# Mutating a minibinder against a LysM protein

Our target is a LysM peptidoglycan-binding domain-containing protein from Eubacteriales.

Target sequence: MYLYVDQYIVQPGDTLYNIAQRFFLLNYTQILRVNKDISNPDVIYPGQVINIPKMVPMNTYIVQPGDTLDDIVHSYNQEHFEIYGFNITCDEVLAYNPMIVNPNLIYPGMIIYLPEFL

Starting binder: SHIYTKEERELRLQVFEIMSKQLAAYAFENGLDDGAVDAAEIEFNVKYKQGAQLVKEGKLTLEEIKAMTYPEAIAFIDANA

Predicted complex (target, then binder):
């Protein structure tokens, strides 16, 4: 469950495995998902800039009749904008909900994960 | 939209931080593939909130969670939630 991506400068002795472990990711493949430029996971260089996903707390939302993803995201942003001063996008929500293949095809009872801004 | 007190939000974050590190250690020790990682993330998102509720109720302490492995924490939460 990932809200945003930080950048990390590869250090001497780093591997994707030990970087993932240091950042408390669940496997190194989570790094590959946000670094499509890495074709060989065994080949990284000191000074290389890579993106690191960050696990964050999530809430669940149960899709209601008549919901669209745009309306769900809009309503979520209205509720939380006063707290954090920024909005999330549908693309960010889709990144956290890989079970949603088509953003225009959501059904009542479907569970959508939304970031919890603490 | 703020149905939780400051103390409740802080407690949920503390349990999140403890248990996400436990999950990461478990995932690496057991070499979880992408499917198992996805399933574990779904489970984790429910269970850490239940764990925080048990701490709030006095049925579990943060120090007790810290001493557990991820499977031990899940088993405790399942037995007491």
């Amino acid at each position: 469950m990932y809200l945003y991506v930080d950048q990390y400068i590869v250090q001497p002795g780093d591997t994707l495995y030990n970087i993932a472990q240091r950042f408390f990711l669940l496997n190194y493949t989570q790094i590959l998902r946000v670094n499509k430029d890495i074709s060989n996971p065994d080949v990284i260089y000191p000074g290389q800039v890579i993106n690191i996903p960050k696990m964050v707390p999530m809430n669940t939302y149960i899709v209601q009749p008549g919901d669209t993803l745009d309306d769900i995201v809009h309503s979520y942003n209205q509720e939380h904008f006063e707290i954090y001063g920024f909005n999330i996008t549908c693309d960010e929500v889709l990144a956290y909900n890989p079970m949603i293949v088509n953003p225009n095809l959501i059904y009542p009872g479907m569970i959508i994960y939304l970031p919890e801004f603490l | 939209s703020h149905i939780y007190t400051k103390e409740e939000r802080e407690l949920r974050l503390q349990v999140f931080e403890i248990m996400s590190k436990q999950l990461a250690a478990y995932a690496f020790e057991n070499g979880l593939d992408d499917g198992a990682v996805d399933a574990a993330e779904i489970e984790f998102n429910v269970k850490y909130k239940q764990g925080a509720q048990l701490v709030k109720e006095g049925k579990l302490t943060l120090e007790e969670i810290k001493a557990m492995t991820y499977p031990e924490a899940i088993a405790f939460i399942d037995a007491n939630a």

Every structure and outcome here is a computed prediction, untested by experiment.

## Asparagine in place of Phe16, leucine in place of Lys21

With these two mutations in the binder's first helix, predicted binding is far weaker. In the starting design, our baseline, Phe16 rests on the target's Met55, Val56 and Pro57, and Lys21 lies against target Phe24. Polar asparagine probably suits that greasy patch poorly, but the variant has no reliable placement for us to inspect.

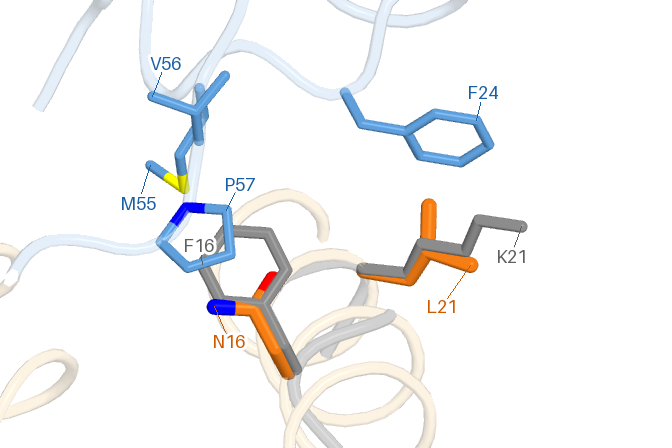
Asparagine in place of Phe16 and leucine in place of Lys21, overlaid on the baseline pose, with old side chains gray, new ones orange, and target Phe24, Met55, Val56 and Pro57 blue. Dashes in these pictures mark polar contacts in a single prediction; some don't hold up in repeat predictions, and the text doesn't count them.

## Lysine in place of Arg12, methionine in place of Ile42

Predicted binding is essentially unchanged, so we keep the baseline. Lysine preserves the positive charge and the salt bridge to target Glu116. In the second helix, Met42 gives up isoleucine's contact with target Tyr113, a loss perhaps offset by new packing elsewhere on target Ile83 and Tyr2.

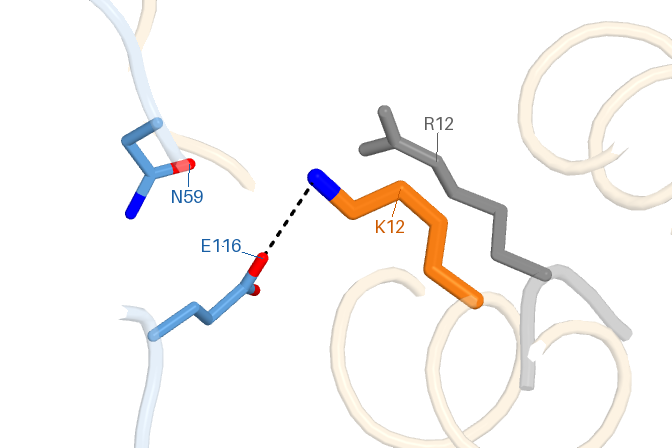
Lysine in place of Arg12, beside target Asn59 and Glu116.

## Valine in place of Phe16, threonine in place of Ala24

This pair makes predicted binding much weaker, and no dependable pose emerges. Valine is hydrophobic but may be too short to cover the target's Met55 patch. Threonine adds a branch where alanine meets target Phe24, and both new residues favor helices less.

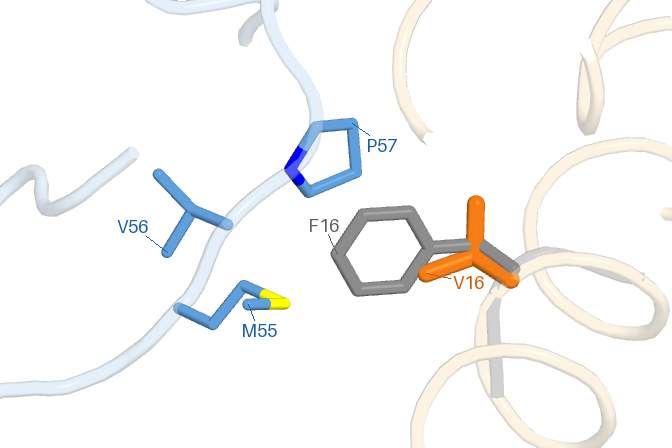
Valine in place of Phe16, overlaid on the baseline pose near target Met55, Val56 and Pro57.

## Alanine in place of Lys21, tryptophan in place of Tyr48

Here predicted binding is weaker. Tryptophan settles against target Pro57 and Glu116, which tyrosine only grazes, and salt bridges appear elsewhere. However, Ala21 no longer reaches target Phe24, and binder Asn45 stops packing against target Met58. Those losses may outweigh the gains.

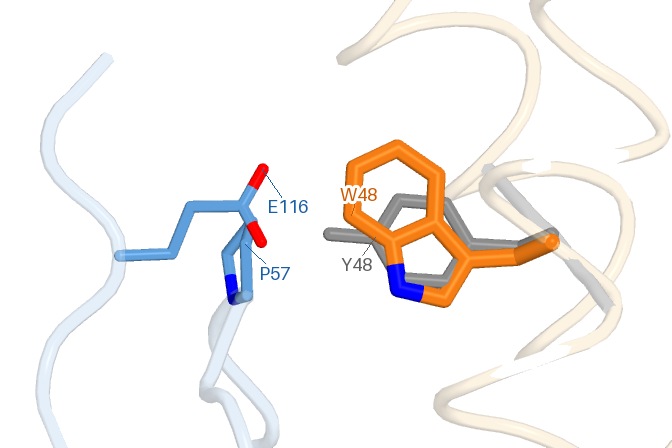
Tryptophan in place of Tyr48 near target Pro57 and Glu116, with the old binder overlaid on the new pose.

## Phenylalanine in place of Lys21, glutamate in place of Leu32

We get far weaker predicted binding. In the baseline, Lys21 meets target Phe24, while Leu32, in the binder's loop, brushes target Asn27. The variant finds no convincing position, so contacts cannot tell us whether the ring or the charge is responsible.

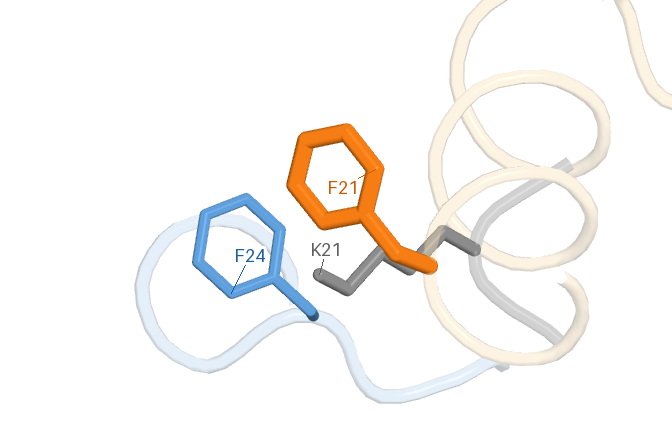
Phenylalanine in place of Lys21, with target Phe24.

## Histidine in place of Lys21, tyrosine in place of Phe28

Predicted binding weakens. Histidine keeps the contact with target Phe24. Binder Phe28 nestles among the target's Tyr17, Ala20, Gln21, Leu25, Leu26 and Asn27, whereas tyrosine retains only Tyr17 and Gln21. Its new hydrogen bond to Gln21 may be poor compensation for that packing.

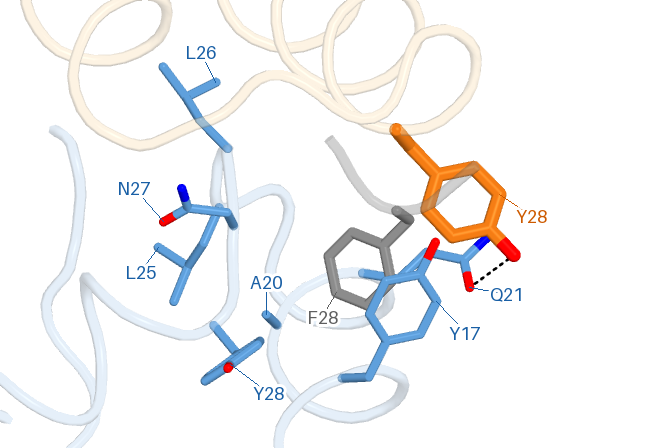
Tyrosine in place of Phe28, with target Tyr17, Gln21 and their neighbors.

## Leucine in place of Phe16, tryptophan in place of Leu23

The result is much weaker predicted binding, without a trustworthy pose. Leucine removes the flat ring from the target's Met55 patch, and tryptophan may crowd target Leu26, where Leu23 normally sits. Either could account for the drop.

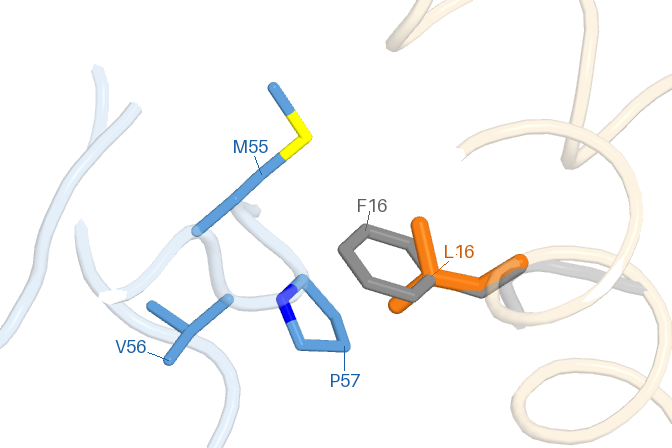
Leucine in place of Phe16, overlaid on the baseline pose near target Met55, Val56 and Pro57.

## Glutamate in place of Phe16, leucine in place of Ala24

Predicted binding is again far weaker, and the binder's placement is uncertain. Burying a charge against target Met55, Val56 and Pro57 would probably be costly, while leucine needs more room than alanine beside target Phe24.

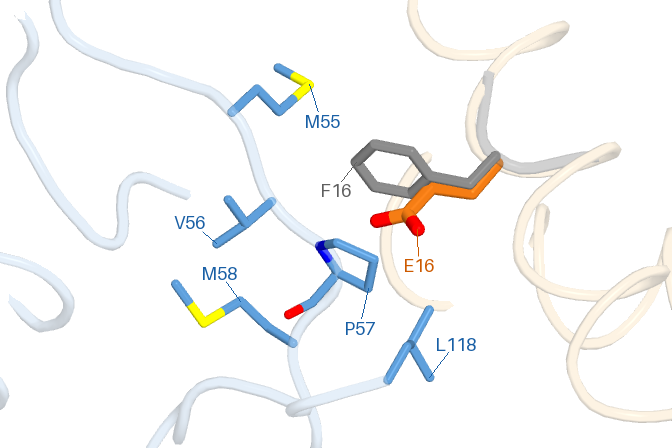
Glutamate in place of Phe16, overlaid on the baseline pose near target Met55 through Met58 and Leu118.

## Tyrosine in place of Phe16, asparagine in place of Asp34

These mutations give weaker predicted binding. Tyrosine hydrogen-bonds to the backbone of target Met55 but loses Val56. Asn34 keeps aspartate's bond to target Asn27 and adds one to Thr29. Meanwhile, binder Asn45 and Lys49 lose their bonds to the backbone of target Met58, suggesting that the cost lies further along the interface.

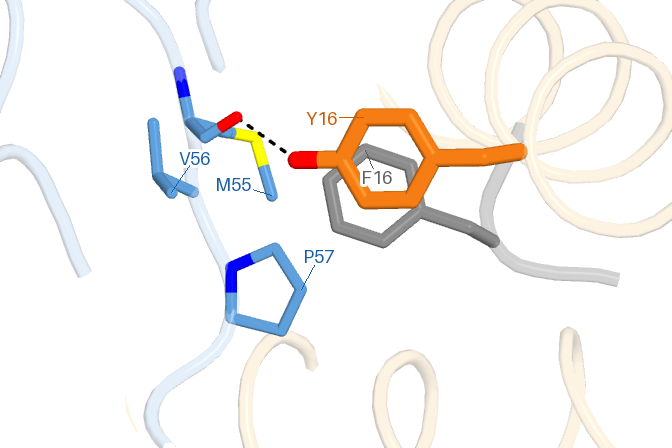
Tyrosine in place of Phe16, with target Met55, Val56 and Pro57.

## Glutamine in place of Ala24, leucine in place of Phe44

Predicted binding comes out weaker. Glutamine still contacts target Phe24, but leucine hardly reaches target Met55, possibly leaving a gap where the ring was. Binder Lys49 also trades its bond to target Met58 for a salt bridge with Glu116.

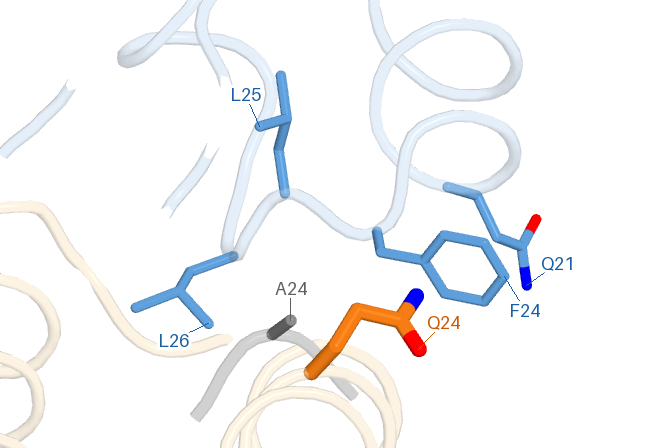
Glutamine in place of Ala24, with target Gln21, Phe24, Leu25 and Leu26.

## Valine in place of Ala24, tyrosine in place of Phe44

This variant's predicted binding is far weaker, with no credible pose. Branched valine may fit badly against target Phe24, and tyrosine adds a polar hydroxyl to the ring that meets target Met55.

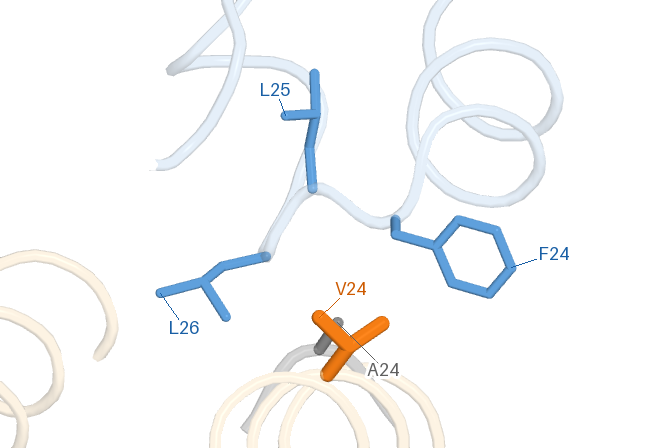
Valine in place of Ala24, with target Phe24, Leu25 and Leu26.

## Arginine in place of Phe28, glutamine in place of Phe44

Predicted binding becomes much weaker, and the complex cannot be modelled reliably. Polar side chains replace the rings that cover target Tyr17, Leu26 and Met55, probably stripping hydrophobic packing from both helices. Our baseline is still the starting design.

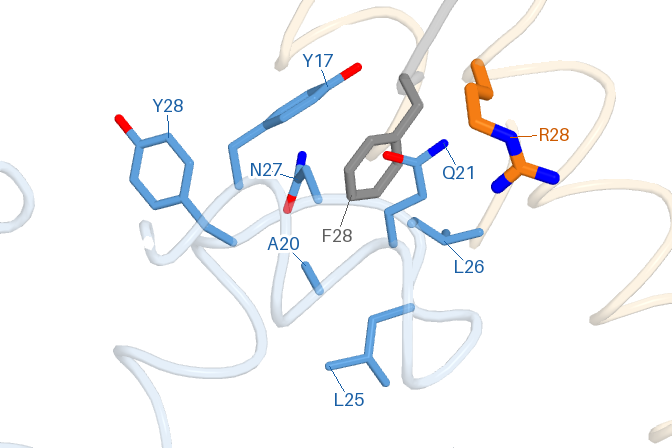
Arginine in place of Phe28, with target Tyr17, Leu26 and their neighbors.

## Methionine in place of Arg12, methionine in place of Glu41

Now predicted binding is stronger, and this variant becomes the baseline. Met12 exchanges the salt bridge with target Glu116 for packing against Leu118. Met41 loses glutamate's hydrogen bond to target Gln30, keeps Leu26, and reaches the target's Met1 and Tyr2. Binder Lys49 picks up target Glu116 and Asn59. Flexible, nonpolar side chains seem to suit these surfaces, though we cannot credit either mutation alone.

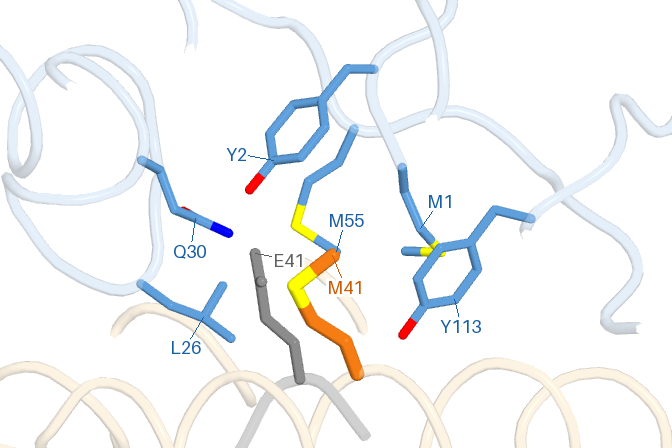
Methionine in place of Glu41, with target Met1, Tyr2, Leu26 and Gln30.

## Tryptophan in place of Arg9, methionine in place of Asp34

Against the new baseline, predicted binding is far weaker. Tryptophan contacts target Leu118 as arginine does, but binder Met12 loses that contact. Met34 spreads over target Asn27, Thr29, Gln30 and Arg33, sacrificing aspartate's hydrogen bonds to the first two. This polar patch may need a polar partner.

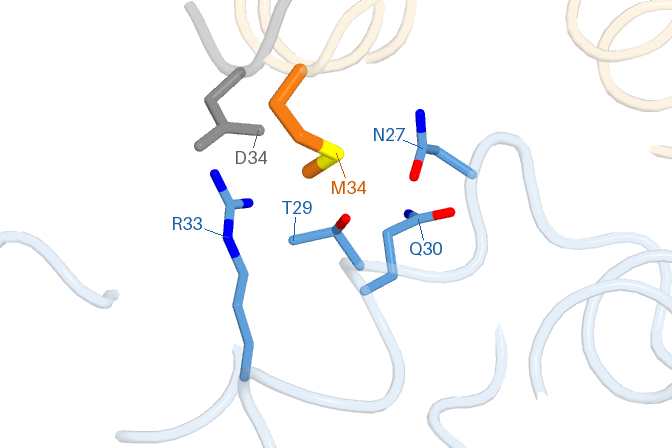
Methionine in place of Asp34, with target Asn27, Thr29, Gln30 and Arg33.

## Isoleucine in place of Val37, tyrosine in place of Phe44

Together these weaken predicted binding. Isoleucine touches target Leu26 and Asn27 just as valine does. Tyr44 keeps target Met55 but loses Met1, and binder Asp34 loses its bond to target Asn27. The added bulk may disturb the fit.

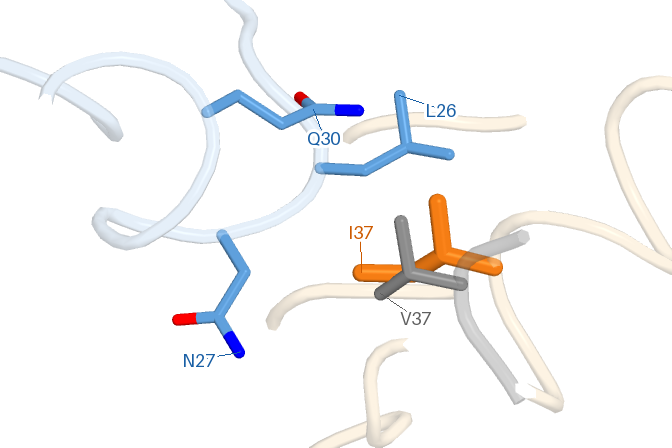
Isoleucine in place of Val37, with target Leu26, Asn27 and Gln30.

## Serine in place of Ala24, glutamine in place of Leu32

Predicted binding grows stronger, and we carry both mutations forward. Serine preserves alanine's packing and adds hydrogen bonds to the backbone of target Phe24 and Leu25. Where leucine only skims target Asn27, glutamine lies against Tyr17 and Asn27 and bonds to the backbone of target Leu26 and Tyr28. Satisfying these backbone groups plausibly outweighs the contacts that binder Phe28 and Asp34 lose.

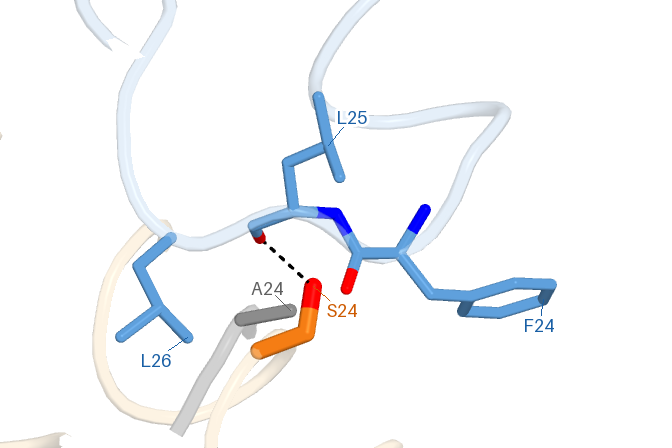
Serine in place of Ala24, with target Phe24, Leu25 and Leu26.

## Arginine in place of Met12, leucine in place of Ser20

Predicted binding is weaker, so the baseline stands. Leucine packs against target Met55, which serine scarcely reaches, but arginine leaves target Leu118 and finds no steady partner. Binder Arg9 also loses Leu118, Val37 loses target Leu26, and Ser24 loses its bond to target Phe24. One new contact apparently cannot cover those losses.

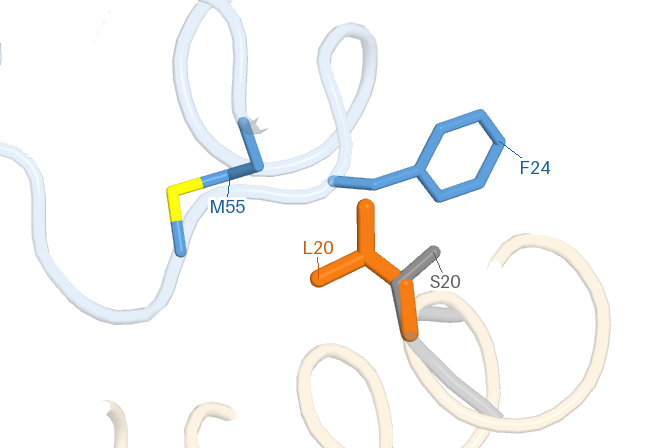
Leucine in place of Ser20 near target Phe24 and Met55, with the old binder overlaid on the new pose.

## What this target wants from a binder

The best design carries Met12, Ser24, Gln32 and Met41. Its modelled interface is confident, and its predicted binding is far stronger than the starting design's.

Final binder: SHIYTKEERELMLQVFEIMSKQLSAYAFENGQDDGAVDAAMIEFNVKYKQGAQLVKEGKLTLEEIKAMTYPEAIAFIDANA

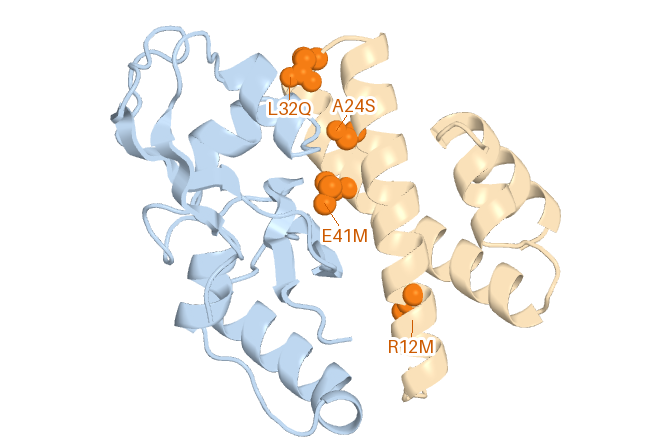
The final complex, with the target pale blue, the binder pale orange and the mutated side chains as orange spheres.

The predictions favor hydrophobic cover: binder Phe16 on target Met55 through Pro57, Phe28 among target Tyr17, Ala20, Gln21 and Leu26, Met12 on target Leu118, and Met41 on target Leu26 and Met55.

They also favor well-placed polar groups. The binder's small Ser24 and longer Gln32 bond to the backbone from target Phe24 to Tyr28. Binder Asp34 and Asp38 meet target Thr29 and Arg33, while binder Asn45, Tyr48 and Lys49 engage target Met58, Asn59 and Glu116.

Because the mutations come in pairs, advice on any single position is an inference. Still, the predictions argue against replacing binder Phe16, Lys21, Phe28 or Phe44, going larger than serine at position 24, or making position 34 hydrophobic.